# Fitting a helical minibinder to a DUF2383 domain

A lone tyrosine sits toward one end of a glutamate-rich, mostly helical surface on the target, a DUF2383 domain-containing protein.

Target sequence: MKFPSLSQLKKELAYHSEKELIELIAELSKFSRDNKAYLFFKLHEKDNPGLFLEMAKEELELEFQKANTQHGYYAKKSAQAIRRKMNKLLKLNKKKEDQAELILFFCERLKEYGYLAHRHPVIQHLYEIQIRKAEKLISGLHEDLQYDFQEKMRELA

Starting minibinder, 93 residues: MPRRRGSGRGRRGREQERRQFKPQLRAIIVQIKRAFRLFQFMANFRLKRLEREARQNGDSEALRILARFSELLERMKAAFRREMRRFDRWLDS

Modelled complex:
């Protein structure tokens, strides 16, 4: 299927009343949990600074608490599953500094909860990829923000 | 006999147990944070509805009362964040 450009859609939306636009937004929010979450953060982040990071870290923390890390096989499966959940969360916030902080939080928990101690090649590779992703995001930030990440990067590398 | 401190659970043992419980303690804190966040959003939502009604009715005294409640909610939010940061630091010490 082929659809009009975003620019054309914006022109068409301009012909709708406020009430009609609210209803359209409500329908988009019902269409997927990601749409609902994305709208939620757009509406509330300004008045609640750090809301995305708080809620995203909480989500990952609960996943880590449920995980079984006693055996390398289960640790690998858990790390992969939690990484997938983190990637879905990262779609909800495109600010590079927030993305880097969430990725480093994930890496910190992998290290703290003993995932790396298994010396499993898949877990090691997964960790290294996330560190490189965080480094790239950080390198694109203003120098003041890059400085804020220096100690954390040194601890995790 | 020489290792009978009766407490194979000395200070080091208790610190190891605390580290062992970090994920569970953090999960409890997450549930507390989520409950408080829900409370804040519901309270703010109801407060905003009352503010809209007061403005529509031109009720300036109601608006003053509602502004005081809004200040209370903001102070509660700030205090809660401070306590959560103190707890997080304690866990990481």
């Amino acid at each position: 299927m082929k659809f009009p450009s975003l620019s054309q859609l914006k022109k068409e939306l301009a012909y709708h009343s406020e009430k009609e636009l609210i209803e359209l937004i409500a329908e988009l929010s019902k269409f997927s949990r990601d749409n609902k979450a994305y709208l939620f953060f757009k509406l509330h982040e300004k008045d609640n600074p750090g809301l995305f990071l708080e809620m995203a870290k909480e989500e990952l923390e609960l996943e880590f608490q449920k995980a079984n890390t006693q055996h390398g096989y289960y640790a690998k499966k858990s790390a992969q599953a939690i990484r997938r959940k983190m990637n879905k969360l990262l779609k909800l916030n495109k600010k590079k500094e927030d993305q880097a902080e969430l990725i480093l939080f994930f890496c910190e928990r992998l290290k703290e909860y003993g995932y790396l101690a298994h010396r499993h090649p898949v877990i090691q590779h997964l960790y290294e990829i996330q560190i490189r992703k965080a480094e790239k995001l950080i390198s694109g930030l203003h120098e003041d923000l890059q400085y804020d990440f220096q100690e954390k990067m040194r601890e995790l590398a | 006999m020489p290792r009978r401190r009766g407490s194979g659970r000395g200070r080091r043992g208790r610190e190891q147990e605390r580290r062992q419980f970090k994920p569970q303690l953090r999960a409890i804190i997450v549930q507390i944070k989520r409950a408080f966040r829900l409370f804040q959003f519901m309270a703010n939502f109801r407060l905003k509805r009352l503010e809209r009604e007061a403005r529509q009715n031109g009720d300036s005294e109601a608006l003053r009362i509602l502004a005081r409640f809004s200040e209370l909610l903001e102070r509660m939010k700030a205090a809660f964040r401070r306590e959560m940061r103190r707890f997080d630091r304690w866990l990481d010490s």

The binder's first helix initially ran from that tyrosine, target Y113, across the acidic patch to target F40 and H44, while its second helix made little contact. Nothing was measured at the bench: both the structures and the effects of mutations were computed predictions. All mutations are in the binder.

## Design 1

In K22→Y/R26→Y/R34→W/R81→Q, the original K22 and R26 had formed salt bridges with target E112, and R34 with target E58 and E59. R81 had grazed target P49. The variant was predicted to be a far weaker binder than the start, which was retained. It had no reliable pose, plausibly because so much positive charge had been withdrawn from an acidic surface.

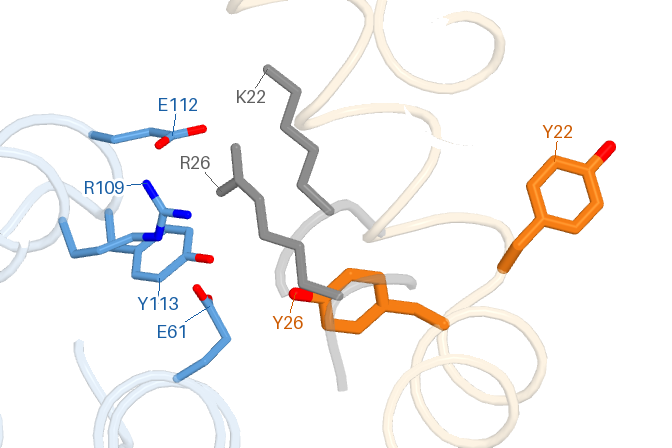
R26→Y/K22→Y laid onto the earlier pose, with old side chains gray, new ones orange, and target E61, R109, E112 and Y113 blue. The close-ups each come from a single predicted structure, whose polar contacts are dashed; the description keeps to bonds found in a majority of the models.

## Design 2

K22→L/P23→K/K77→W replaced a salt bridge to target E112, a proline against target Q65 and Y113, and a hydrogen bond to target N48. Afterward, the modelled binder held on more tightly, making this the best design so far.

Binder K23 kept the proline's contacts, lay against target F64 and hydrogen-bonded to the backbone of F64 and A67. L22 and W77 made little or no contact. Elsewhere, binder R19 reached target Y113, and binder D92 paired with target R109. Lysine can donate to backbone carbonyls, and removing proline may have steadied the first helix, though no mutation was tested alone.

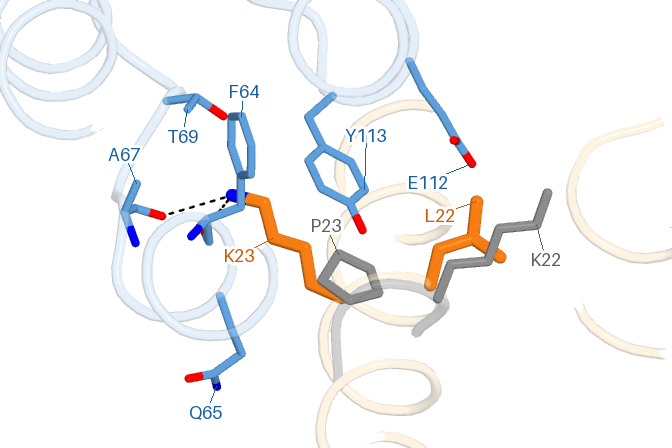
P23→K/K22→L beside target F64, Q65, A67, E112 and Y113.

## Design 3

Of the residues changed by G6→T/K33→S/E74→T, only K33 had a steady partner, target E58. With these mutations in design 2, the predicted interaction persisted essentially unaltered, and they were not kept. S33 just brushed E58, suggesting that the lysine's contact was dispensable.

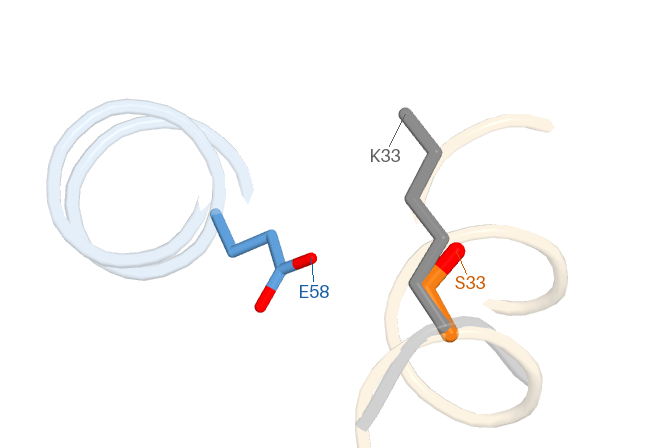
K33→S beside target E58.

## Design 4

L22→F/R26→S/F41→L altered the peripheral L22, the arginine contacting target E61, R109, E112 and Y113, and the ring resting on target F40, H44 and L51. This variant of design 2 was a far weaker binder in the prediction. It could not be placed with confidence, perhaps because both ends of the interface had lost support together.

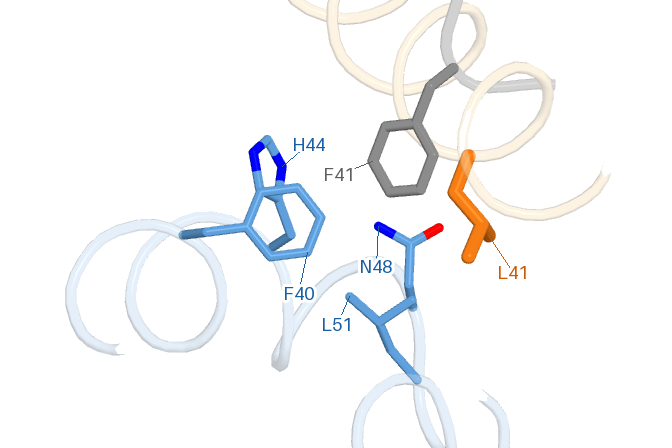
F41→L beside target F40, H44, N48 and L51.

## Design 5

Before R37→E/F41→H/R81→E, both arginines paired with target E54, R37 also bridged to target E58, and F41 lay on the target's aromatic patch. The binder was expected to hold far more loosely than design 2. No dependable pose emerged. Glutamates facing glutamates should repel, and the more polar histidine may have added to the cost.

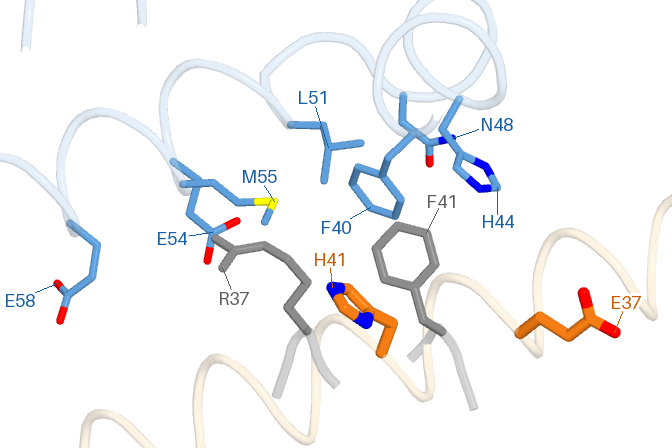
F41→H/R37→E with target F40, H44, L51, E54, M55 and E58.

## Design 6

Q16→E/L22→K/V30→I/S60→E changed a glutamine against target Q70, a valine among target E58, E61 and L62, and two largely unengaged residues. The computed interaction weakened relative to design 2.

Binder E16 left Q70, K22 did not recover its salt bridge, and K23 lost target F64, while I30 kept the valine's neighbours. Added negative charge or crowding at position 30 could have been responsible.

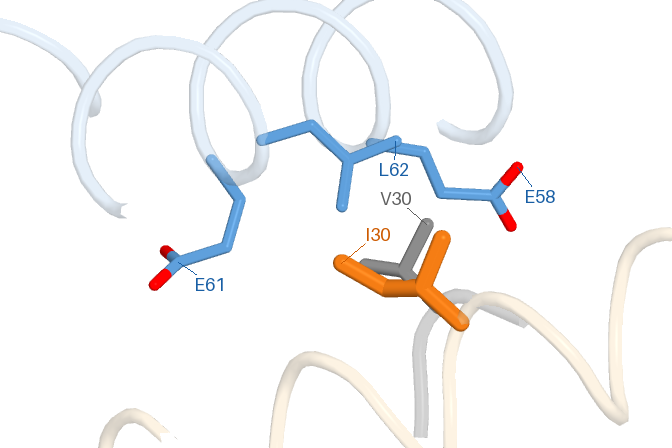
V30→I among target E58, E61 and L62.

## Design 7

In R19→I/K23→V/A27→S, the arginine had touched target Y113 and G114, the lysine had bonded to the target backbone, and the alanine had met target Q65. The variant was predicted to bind about as well as design 2, which stayed the parent.

I19 and V23 still lay against Y113, and S27 against Q65. The lysine's hydrogen bonds therefore seemed optional, unless the other mutations compensated.

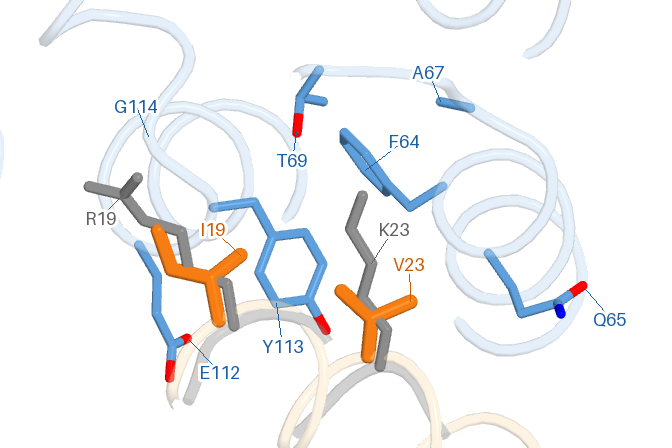
K23→V/R19→I near target F64, Q65, A67, Y113 and G114.

## Design 8

Q40→P/F41→L/R81→N replaced a glutamine skimming target N48, the ring on target F40, H44 and L51, and an arginine paired with target E54. The modelled hold was far looser than in design 2.

Binder L41 no longer reached L51, and P40 and N81 had no lasting contacts. Reduced packing, the missing salt bridge and a proline within a helix were all plausible causes.

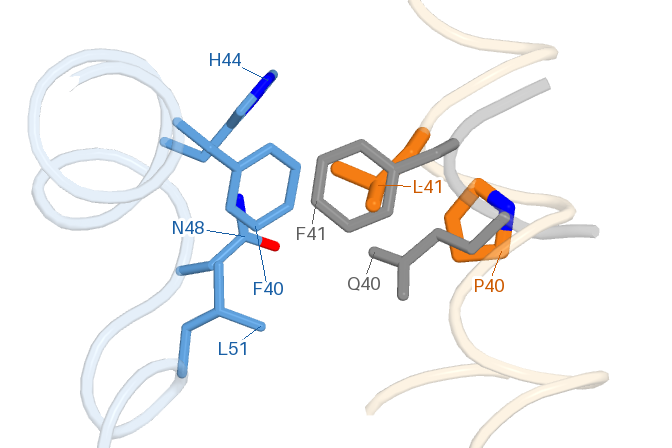
F41→L/Q40→P beside target F40, H44, N48 and L51.

## Design 9

Before Q16→M/K23→R/R37→K, Q16 touched target Q70, K23 bonded to the backbone of target F64 and A67, and R37 spanned target E54, M55 and E58. The predicted interaction weakened sharply from design 2, leaving no credible pose. Since charge was conserved, shape probably mattered: a lysine at 37 may not span neighbouring carboxylates as arginine's broad guanidinium can.

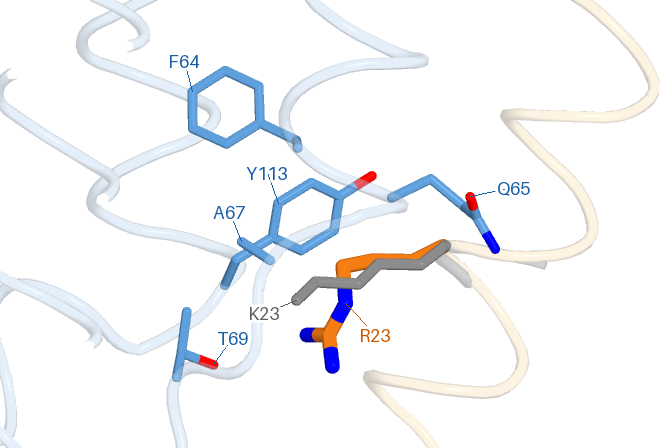
K23→R laid onto the earlier pose, near target F64, Q65, A67, T69 and Y113.

## Design 10

R19→Q/V30→T/R81→T changed residues that had contacted, respectively, target Y113 and G114, the surface around target L62, and target E54. The result was a far weaker predicted binder than design 2. It adopted a different pose, with none of the new residues steadily engaged. Threonine's hydroxyl may have suited the valine's seat poorly, but the lost arginines confounded that reading.

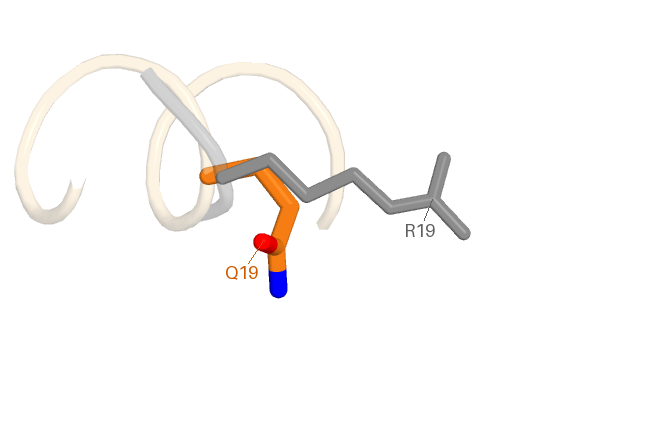
R19→Q, with the old binder laid onto the new pose and no target residue close enough to draw.

## Design 11

Q16→S/R37→H/R81→H replaced the glutamine on target Q70 and the arginines around target E54. The binder was computed to hold far more loosely than design 2 and found no convincing pose. Histidine, shorter and mostly neutral, probably could not sustain the salt bridges.

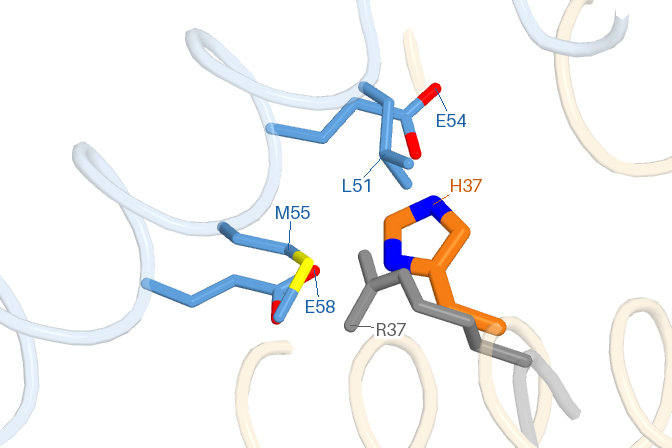
R37→H laid onto the earlier pose, beside target L51, E54, M55 and E58.

## Design 12

In K23→M/R26→N/D92→L, the original K23 and R26 had both contacted target Y113, while D92 had paired with target R109, close to E108 and E112. The modelled interaction became much weaker than in design 2. Placement was too uncertain to read contacts, but losing the polar network around binder R26 was a likely contributor.

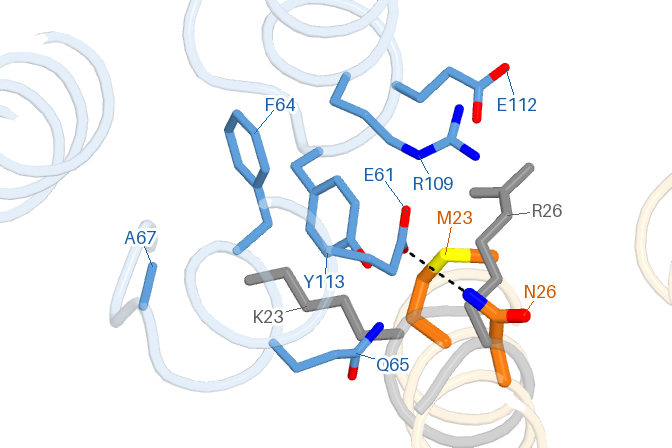
K23→M/R26→N with target E61, F64, Q65, R109, E112 and Y113.

## Design 13

R19→K/R81→K/D92→L changed the arginine against target Y113 and G114 and the salt-bridge partners of target E54 and R109. This variant was predicted to be a weaker binder than design 2.

K19 kept the arginine's contacts, but K81 scarcely reached E54, and L92 leaned on target E108 instead. Loss of the second helix's salt bridges seemed the simplest explanation.

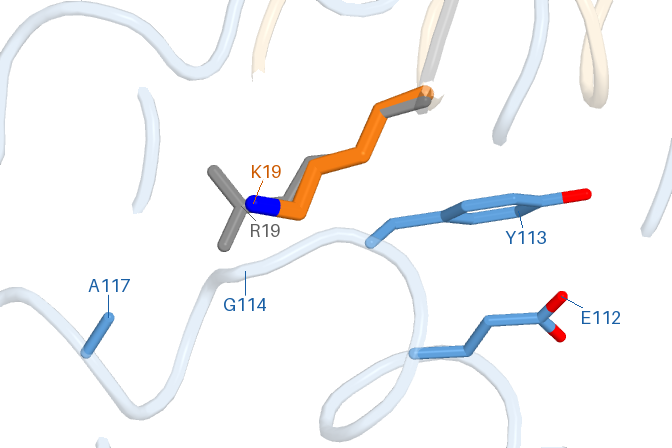
R19→K near target E112, Y113, G114 and A117.

## Design 14

Q16→R/K23→Q/R26→L/D92→G altered residues whose partners included target Q70, F64, E112 and R109, respectively. The expected hold was far looser than that of design 2, with no trustworthy pose. Leucine could not reproduce the polar bonds of binder R26, which may have been part of the cause.

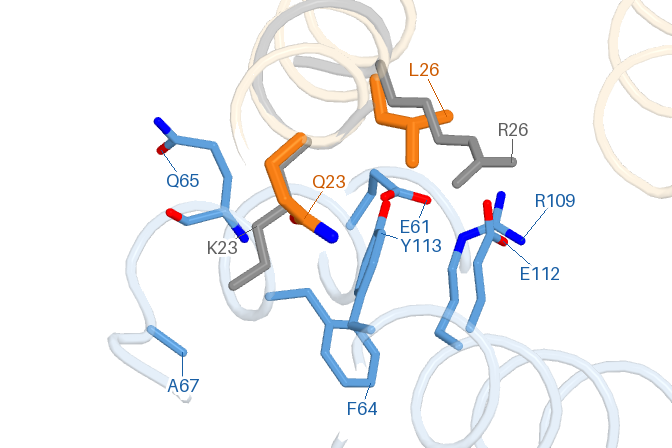
K23→Q/R26→L laid onto the earlier pose, near target E61, F64, E112 and Y113.

## Design 15

Before R19→I/R26→F/V30→I/A79→G, both arginines contacted target Y113, V30 sat by target L62, and A79 had no steady partner. The predicted interaction weakened compared with design 2.

F26 rested on target E61 without the arginine's bonds to E112 and Y113, while I19 stayed on Y113 and I30 kept its neighbours. A pose could thus survive without R26, although the missing bonds probably cost something.

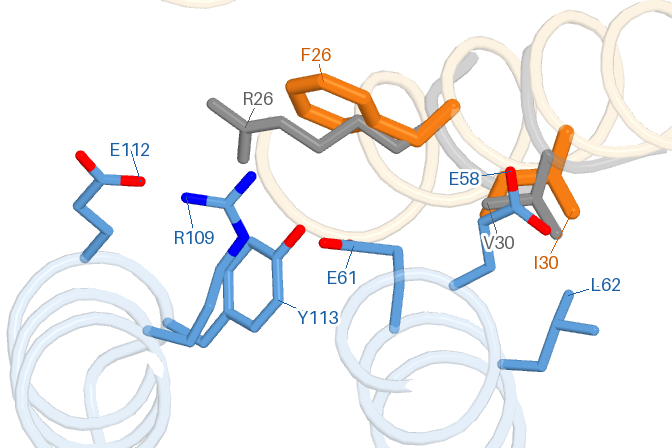
R26→F/V30→I with target E58, E61, L62, R109, E112 and Y113.

## Design 16

R19→H/L22→I/F41→L changed two residues near target Y113 and the ring on target F40, H44 and L51. The variant was modelled as a far weaker binder than design 2.

H19 gained a hydrogen bond to the backbone of target E112, but L41 retained only F40, and binder D92 lost target R109. Every design with leucine at 41 fared badly, suggesting that this patch needed a broad, flat ring.

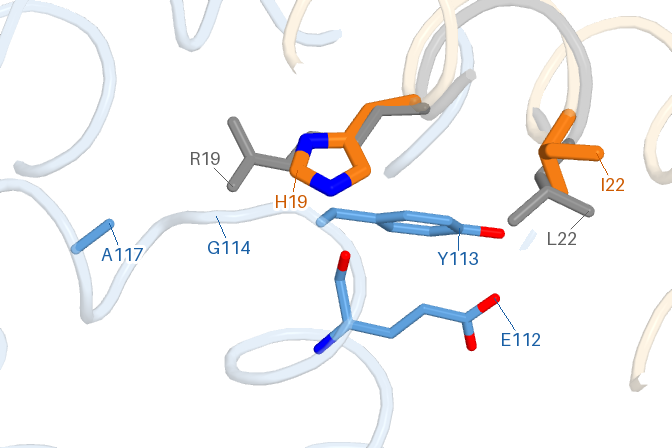
R19→H/L22→I near target E112, Y113, G114 and A117.

## Design 17

In R19→I/N44→Q/E74→T/D92→R, the old R19 had touched target Y113 and G114, and N44 and E74 had been unengaged. D92 had paired with target R109, close to the like charges of E108 and E112. The binder was predicted to hold more tightly than design 2 and became the best design so far.

R92 formed a salt bridge with E108, though near target R109 and K152, and binder D88 took over the pairing with R109. Q44 hydrogen-bonded to target N48, and I19 stayed on Y113. Because R19→I and E74→T had appeared in neutral designs, positions 44 and 92 were the likelier contributors, but neither was isolated.

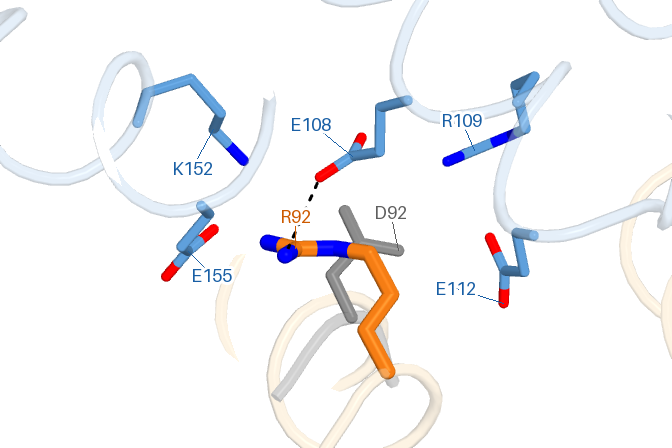
D92→R among target E108, R109, E112, K152 and E155.

## Design 18

K23→Q/R26→L/R34→K/D88→Q replaced the lysine bonded to the target backbone and the residues paired with target E112, E58 and E59, and R109. Once these entered design 17, the computed interaction weakened greatly, and they were dropped. No reliable pose remained to explain why, although disturbing so many charge pairs was a plausible cause.

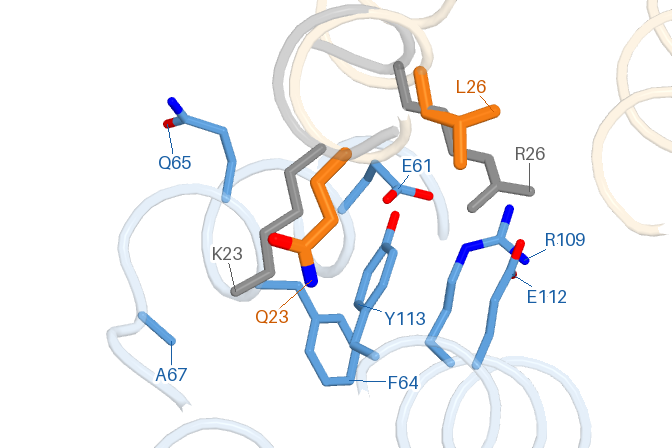
K23→Q/R26→L laid onto the earlier pose, beside target E61, F64, R109, E112 and Y113.

## What the target wants from a binder

Design 17 was the overall best, predicted to bind far better than the start. It carried K22→L/P23→K/K77→W together with R19→I/N44→Q/E74→T/D92→R.

Final sequence: MPRRRGSGRGRRGREQERIQFLKQLRAIIVQIKRAFRLFQFMAQFRLKRLEREARQNGDSEALRILARFSELLTRMWAAFRREMRRFDRWLRS

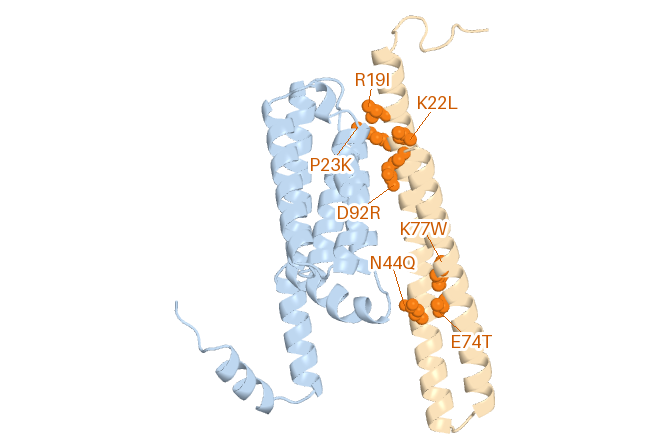
The final complex, with the target pale blue, the binder pale orange, and side chains that differ from the start as orange spheres.

The predictions favored a first helix presenting arginines to the target's glutamates: R26 to E112, R34 to E58 and E59, and R37 to E54 and E58. They also favored a compact valine at binder position 30 and a phenylalanine at 41 against target F40, H44 and L51. Binder positions 19 and 23 accepted either basic or aliphatic side chains against target Y113.

Around that core, the preferred design placed binder Q44 by target N48 and matched charges along the second helix, with R81, D88 and R92 facing target E54, R109 and E108, respectively.

Mutations always came in groups, so these preferences remained inferences. The predictions argued against replacing binder R26, R37 or R81, shrinking F41, putting proline into the interface helix, or pointing acidic side chains at target E54 and E58.